# Binder design against a FlgD Ig-like domain, round by round

The target is a FlgD Ig-like domain-containing protein.

Target sequence: MFNSYLLGSGAPAVASFEITPSDTTTFPRAIRAVTINAGGTLAWRGDDGQINQTSPLPAGTYPLSADRILESGTTATGITGWV

Starting minibinder sequence: SMKTFEEVVDEALDIVSAEFEKNGGKYDDVLVQFMFLAVIDVLIENGWMSDDALDLDLIEEAFSQVREKFIAKYGLKPQ

Computed backbone of the complex, before any changes:
């Protein structure tokens, strides 16, 4: 078993924006994290085109790679996307 | 020949316009978030910004210009 190291310096600058979930709109560039202010489920589409849905999550910031945040299956609110 | 900033803005405007028309001409929060991400994508793809070091001032300027041109193109007014 090999240990992995996080290699890199100069972590990228991030931009953020408020997300309104949509079942039909694909982001022209995937987000790399979300912040939710009111807990609930999160439904999202990943790089591979697969739809994922979480159990209820507490408020917090979650790393993920998504090109959609879906309205169907998302009960979390106050969602911020990070790029 | 590298695209000028105005040409990059116009490319982003074309992308947003296509999405707007595809989704029934709704100028809503979903389209605005799409516009923000389209601006970032086009800036990176045309070499104006690196995907590992976003330039927030450049994004804001390009977004402002795309939004202004979009509103003018479709004759939109705030609700």
């Amino acid at each position: 078993m090999f240990n992995s190291y996080l290699l890199g310096s100069g972590a990228p600058a991030v931009a953020s924006f408020e997300i309104t979930p949509s079942d039909t709109t694909t982001f022209p560039r995937a987000i790399r994290a979300v912040t939710i202010n009111a807990g609930g489920t999160l439904a999202w589409r990943g790089d591979d085109g697969q739809i994922n849905q979480t159990s209820p999550l507490p408020a917090g910031t979650y790393p993920l790679s998504a090109d959609r945040i879906l309205e169907s299956g998302t009960t979390a609110t106050g969602i911020t996307g990070w790029v | 020949s590298m695209k000028t900033f105005e040409e990059v803005v116009d490319e982003a405007l074309d992308i947003v316009s296509a999405e707007f028309e595809k989704n029934g001409g709704k100028y809503d929060d979903v389209l605005v978030q799409f516009m923000f991400l389209a601006v970032i994508d086009v800036l990176i793809e045309n070499g104006w910004m690196s995907d590992d070091a976003l330039d927030l001032d450049l994004i804001e300027e390009a977004f402002s210009q795309v939004r202004e041109k979009f509103i003018a193109k479709y004759g939109l007014k705030p609700q």

All structures and changes in binding described here come from a computer model's assessment of predicted interfaces, not from measurement.

## Round 1: L54A

Problem: The binder's Leu54, in a loop, rests against the target's Ala13, Val14 and Val83. What happens when it shrinks to alanine?

Solution: L54A comes out ahead in the prediction and becomes the parent sequence. Ala54 keeps only Val14, and binder Leu56 leaves target Ala15. However, binder Leu37 and Ile40 now reach Val83, and Met49 reaches Val14. The smaller side chain probably lets its neighbours settle onto this hydrophobic patch.

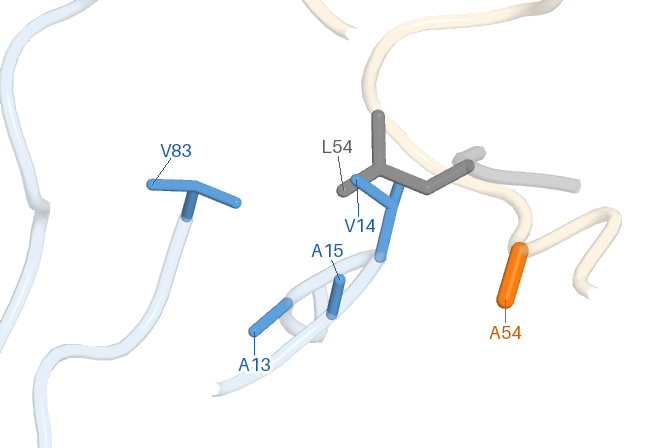
L54A beside target Ala13, Val14, Ala15 and Val83, with the old side chain gray, the new one orange and target residues blue. Here and below, any dashes link polar atoms that lie close in one sampled model; the text counts only contacts that most of the models share.

## Round 2: L37V

Problem: Leu37, in the binder's second helix, contacts target Phe17, Phe27, Pro28 and Val83. How does the shorter valine compare?

Solution: The prediction puts L37V ahead, and it joins L54A in the parent sequence. Val37 keeps Phe17, Phe27 and Pro28 and trades Val83 for Arg29. Binder Ile40 also loses its hold on Val83, while Gln33 settles against target Thr20 and Phe34 against Thr26. A compact hydrophobic residue may seat the helix closer to the target's loop.

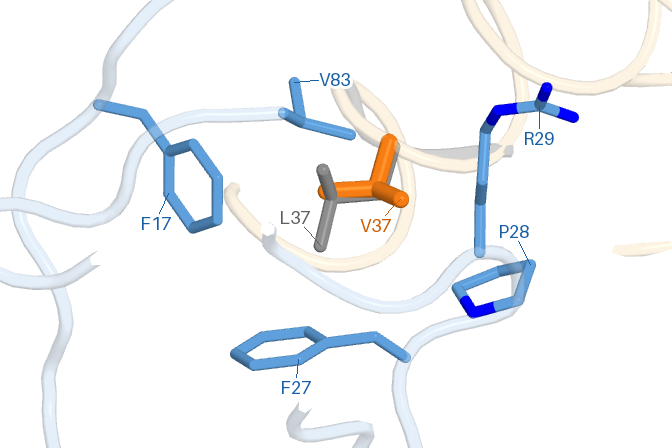
L37V with target Phe17, Phe27, Pro28, Arg29 and Val83.

## Round 3: I44V

Problem: Further along that helix, binder Ile44 leans on target Arg29. What does trimming it to valine do?

Solution: The two come out level in the prediction, so Ile44 stays. Valine still touches Arg29, which suggests that isoleucine's extra carbon adds little.

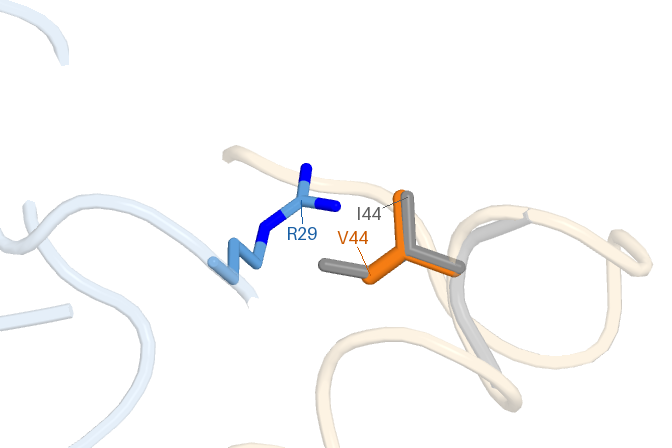
I44V next to target Arg29.

## Round 4: V30P

Problem: Binder Val30, early in the second helix, meets target Thr20, Ser22 and Thr25. How does proline fare here?

Solution: V30P comes out ahead in the prediction and enters the parent sequence. Pro30 touches the same residues. Binder Gln33 gives up target Phe27 but gains contact with Glu18, a hydrogen bond to its backbone and another to Thr20. Proline is often tolerated in a helix's first turn, where its backbone needs no hydrogen to donate, and its rigidity may help position Gln33.

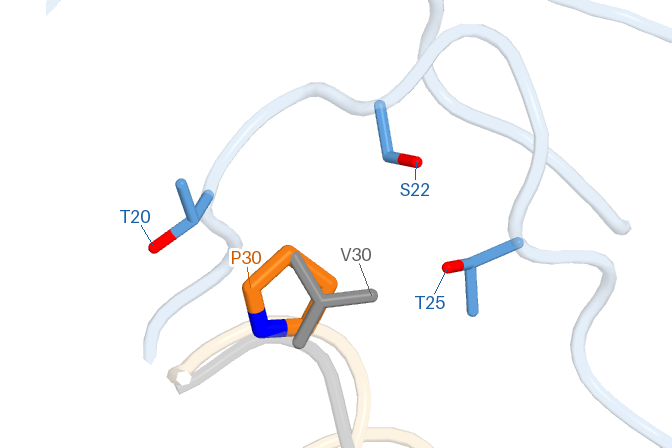
V30P with target Thr20, Ser22 and Thr25.

## Round 5: L56P

Problem: Leu56, in the binder's third helix, only grazes target Val14. What does a proline do in its place?

Solution: This mutation falls far behind the parent sequence in the prediction and is dropped. Pro56 makes no lasting contact with the target, and binder Gln33 no longer rests on Glu18. So little direct contact is lost that the likelier cause is a disturbance of the binder's own helix or core.

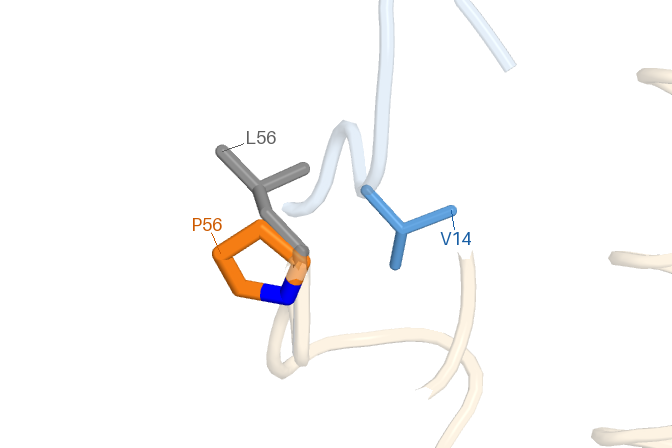
L56P near target Val14.

## Round 6: Q33N

Problem: Binder Gln33 lies along target Phe17, Glu18, Ile19 and Thr20, hydrogen bonding to the backbone of Glu18 and Thr20 and making a further bond to Thr20. How does the shorter asparagine compare?

Solution: The prediction shows a tie, and Gln33 remains. Asn33 keeps Phe17 and the backbone hydrogen bonds but sheds the rest, and binder Phe34 loses target Phe27. Those backbone bonds, which either amide can make, may be what counts most.

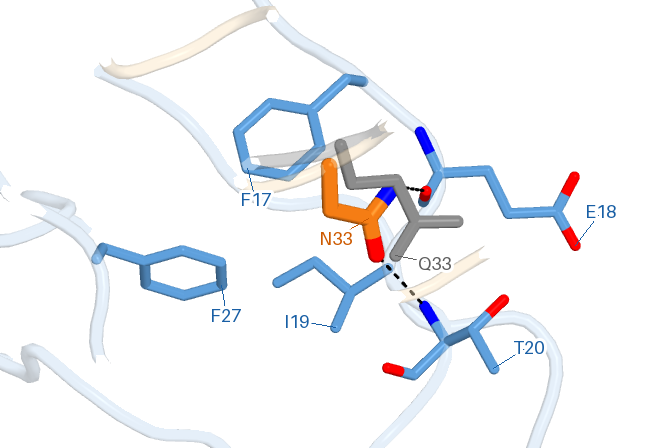
Q33N with target Phe17, Glu18, Ile19, Thr20 and Phe27.

## Round 7: N23E

Problem: Asn23, in the binder's first helix, brushes target Thr24 and Thr25. What follows from changing it to glutamate?

Solution: N23E draws level with the parent sequence in the prediction and is not adopted. Glu23 forms a hydrogen bond to Thr24. At the rim of an interface, such a bond may merely replace one with water.

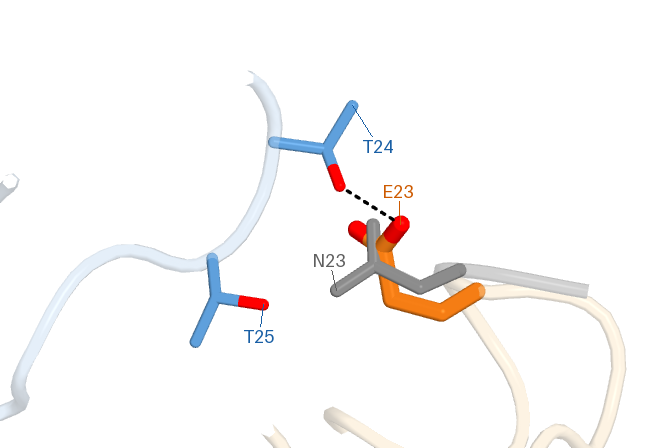
N23E beside target Thr24 and Thr25.

## Round 8: D29K

Problem: Binder Asp29, near the start of the second helix, makes only glancing contact with target Thr20. What if lysine reverses its charge?

Solution: D29K comes out far behind in the prediction, so Asp29 stays. Lys29 forms a salt bridge with target Glu18, and binder Ala38 gains Pro28. But binder Pro30 loses Ser22 and Thr25, and Phe34 loses Phe27. Aspartate often stabilizes the beginning of a helix, so replacing it may shift this end at a cost the salt bridge cannot repay.

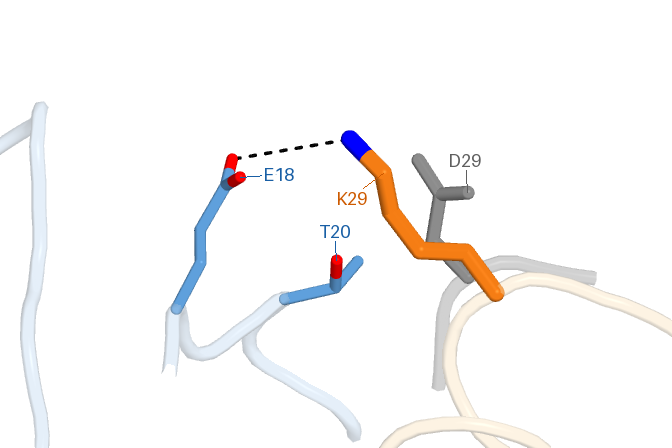
D29K with target Glu18 and Thr20.

## Round 9: I44M

Problem: Binder Ile44 rests on target Arg29. How does the longer, unbranched methionine perform?

Solution: The prediction places I44M far behind, and it is set aside. The binder adopts a different pose, with Met44 just skimming target Thr35, Thr61 and Trp82. Since valine holds level here, the original arrangement may depend on a compact, branched side chain.

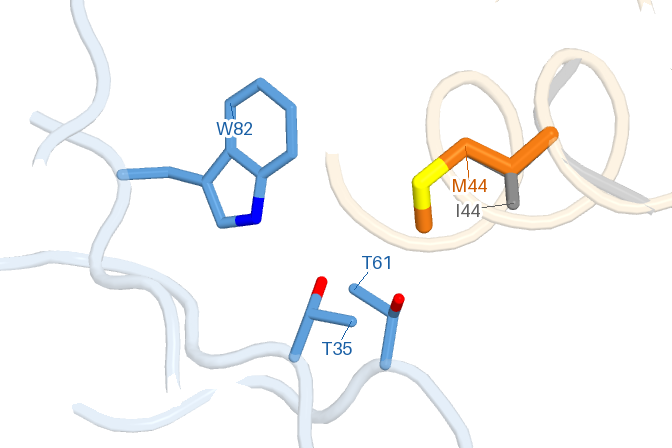
I44M with target Thr35, Thr61 and Trp82, the old binder laid onto the new pose.

## Round 10: D52I

Problem: Asp52, in a binder loop, sits against target Pro12. What happens with hydrophobic isoleucine there?

Solution: D52I trails far behind in the prediction and is discarded. The model cannot place the variant with confidence, so no new contacts can be trusted. Aspartate may support the loop's shape in a way that isoleucine cannot.

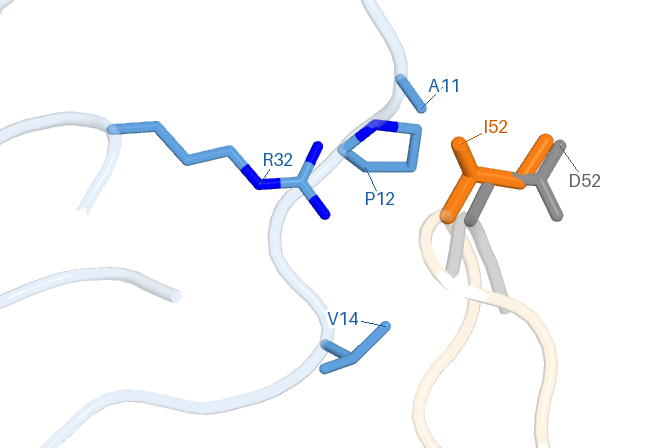
D52I with target Ala11, Pro12, Val14 and Arg32, the variant laid onto the earlier design's pose.

## Round 11: D41N

Problem: Binder Asp41, in the second helix, lies against target Arg29 and forms a salt bridge with it. How does asparagine, similar in size but neutral, compare?

Solution: It lands far behind in the prediction, and Asp41 is kept. No reliable pose emerges. Because the shape hardly changes, the negative charge facing Arg29 is probably what matters.

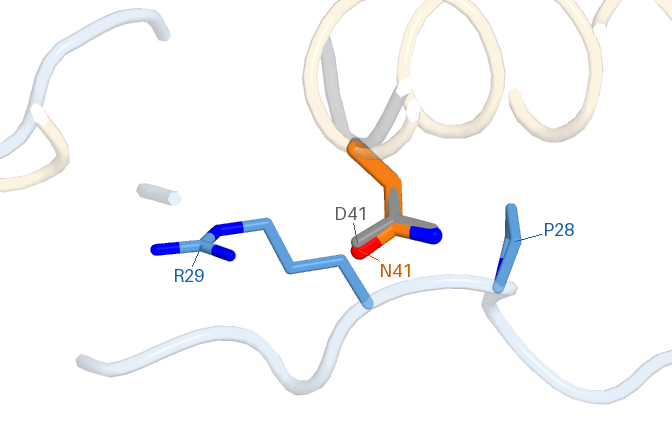
D41N next to target Pro28 and Arg29.

## Round 12: D29Y

Problem: Binder Asp29 lightly touches target Thr20. What does a large aromatic tyrosine do in this spot?

Solution: In the prediction, D29Y comes out far behind and is not kept. The variant's placement is uncertain. As with lysine, a small acidic residue gives way to a larger one, which may unsettle the start of the helix.

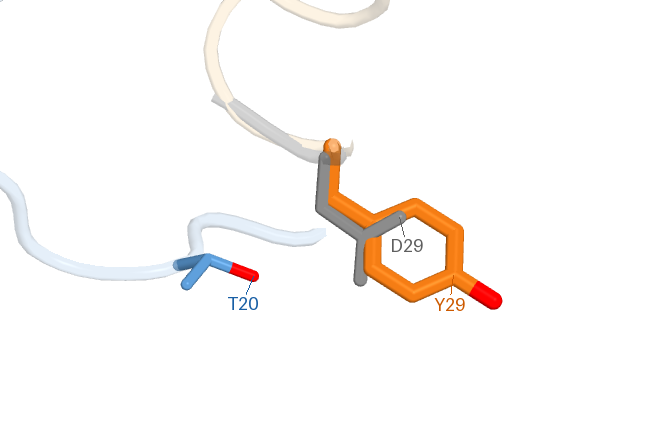
D29Y near target Thr20.

## Round 13: D29H

Problem: Histidine has a smaller, polar ring. How does it fare in place of binder Asp29, at the fringe of target Thr20?

Solution: D29H also finishes far behind in the prediction, leaving the parent sequence unchanged. His29 contacts target Glu18 and binder Ala38 gains Pro28, but Pro30 loses Thr20, Ser22 and Thr25. This echoes lysine and suggests that aspartate helps keep neighbouring Pro30 against the target's loop.

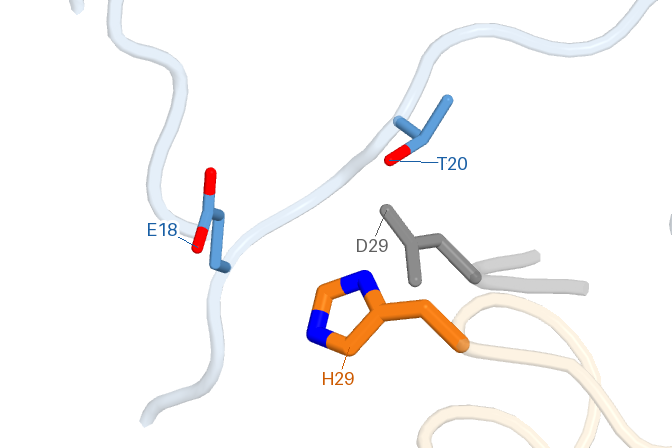
D29H with target Glu18 and Thr20.

## Round 14: I40M

Problem: Binder Ile40, in the second helix, is in faint contact with target Val14, Ala15 and Val83. What comes of swapping it for methionine?

Solution: The parent sequence stays far ahead of I40M in the prediction and is retained. The variant has no dependable pose. Such light contacts do not explain the loss, though methionine may fit poorly among the binder's own side chains.

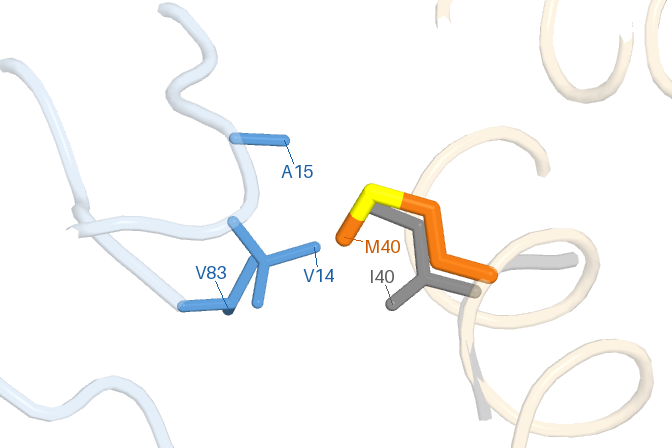
I40M beside target Val14, Ala15 and Val83.

## Round 15: F34L

Problem: Binder Phe34, in the second helix, covers target Thr25, Thr26, Phe27 and Pro28. How does leucine, hydrophobic but not aromatic, compare?

Solution: F34L comes out far behind in the prediction and is rejected. The model finds no convincing way to seat it. A broad, flat ring probably covers this stretch of loop in a way leucine cannot, and aromatic rings often pair well with proline.

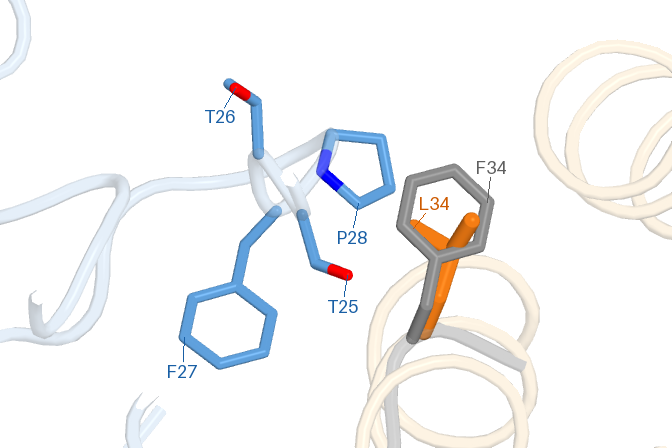
F34L with target Thr25, Thr26, Phe27 and Pro28, the variant laid onto the earlier design's pose.

## Round 16: E19L

Problem: Glu19, in the binder's first helix, skims target Thr24, Thr25 and Thr26. What is the effect of leucine here?

Solution: The prediction leaves E19L far behind, so Glu19 stays. The variant's position on the target is unresolved. The old contacts are too light to account for this, although a polar side chain may better suit the threonines' hydroxyl groups.

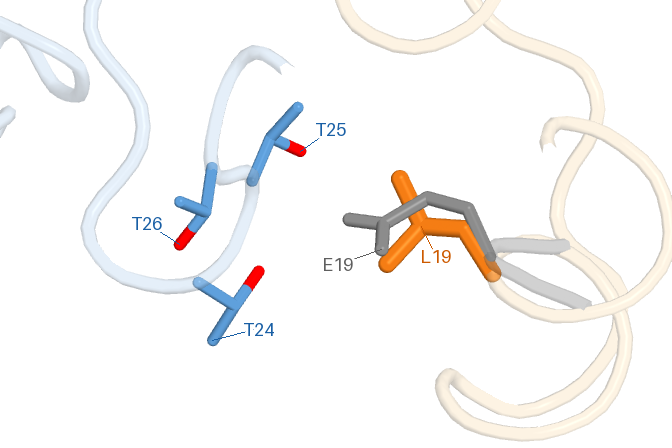
E19L with target Thr24, Thr25 and Thr26, the variant laid onto the earlier design's pose.

## Round 17: F36M

Problem: Binder Phe36, in the second helix, presses against target Ala15 and Phe17. How does flexible methionine do in its place?

Solution: F36M drops far behind in the prediction and is not carried forward. Met36 loses Ala15 and only grazes Phe17. The rigid ring likely provides a broad contact with the target's strand that a slender chain cannot match.

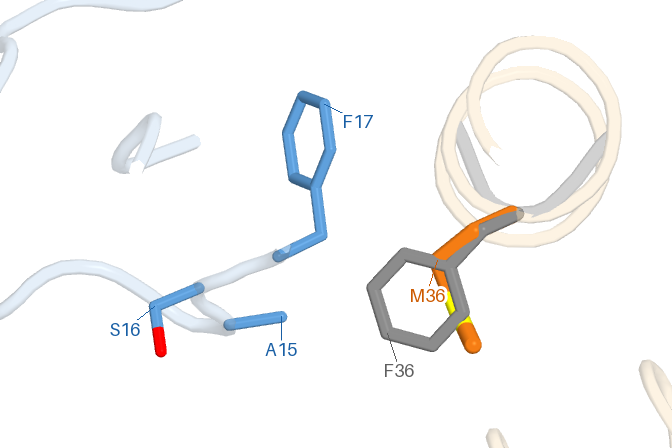
F36M beside target Ala15, Ser16 and Phe17.

## Round 18: V37W

Problem: Binder Val37 nestles among target Phe17, Phe27, Pro28 and Arg29. What happens when it grows to tryptophan?

Solution: V37W comes out far behind in the prediction, and Val37 stays. No trustworthy pose is found. Valine beats leucine here and tryptophan fares much worse than valine, so space is probably tight.

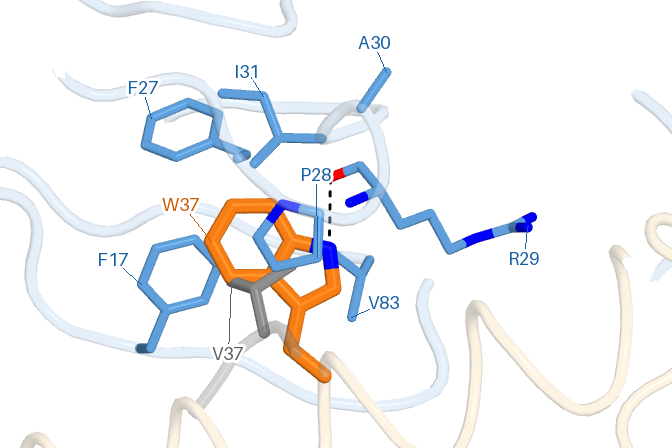
V37W with target Phe17, Phe27, Pro28, Arg29, Ala30, Ile31 and Val83.

## What this target wants from a binder

The best design carries L54A, L37V and V30P. It comes out far ahead of the starting design in the prediction, and its interface is modelled with confidence.

Final sequence: SMKTFEEVVDEALDIVSAEFEKNGGKYDDPLVQFMFVAVIDVLIENGWMSDDAADLDLIEEAFSQVREKFIAKYGLKPQ

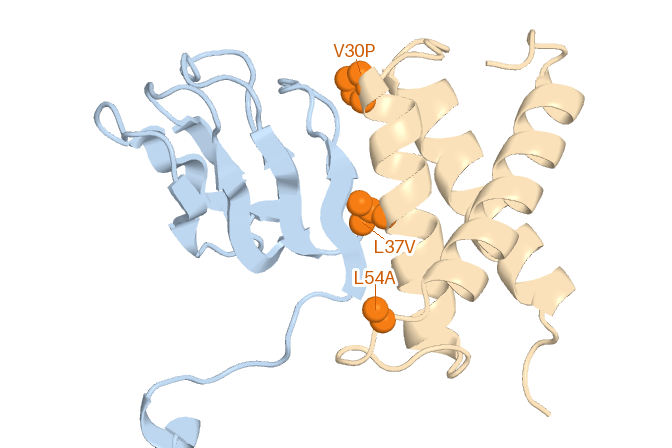
The whole final complex, with the target pale blue, the binder pale orange and side chains that differ from the start as orange spheres.

The binder's second helix carries most of the interface. The predictions favor a compact valine at binder position 37, facing target Phe17, Phe27 and Pro28, flanked by aromatic rings: Phe34 over the Thr25 to Pro28 loop and Phe36 against Ala15 and Phe17. They favor proline at binder position 30 and accept either glutamine or asparagine at 33, bonding to the backbone of target Glu18 and Thr20.

Opposite target Arg29, they favor a negative charge at binder position 41 and isoleucine or valine at 44. Binder Glu45 also forms a salt bridge there, though it goes untested. In the binder's loop, a small Ala54 is preferred, sharing target Val14 with Met49.

The predictions argue against bulk at binder position 37, loss of the rings at 34 and 36, loss of the charge at 41, methionine at 40 or 44, and proline at 56. They also favor keeping the binder's acidic Glu19, Asp29 and Asp52, despite their modest contact with the target. A new hydrogen bond or salt bridge at the rim brings no predicted gain in these rounds, so judge it by what happens to the rest of the interface.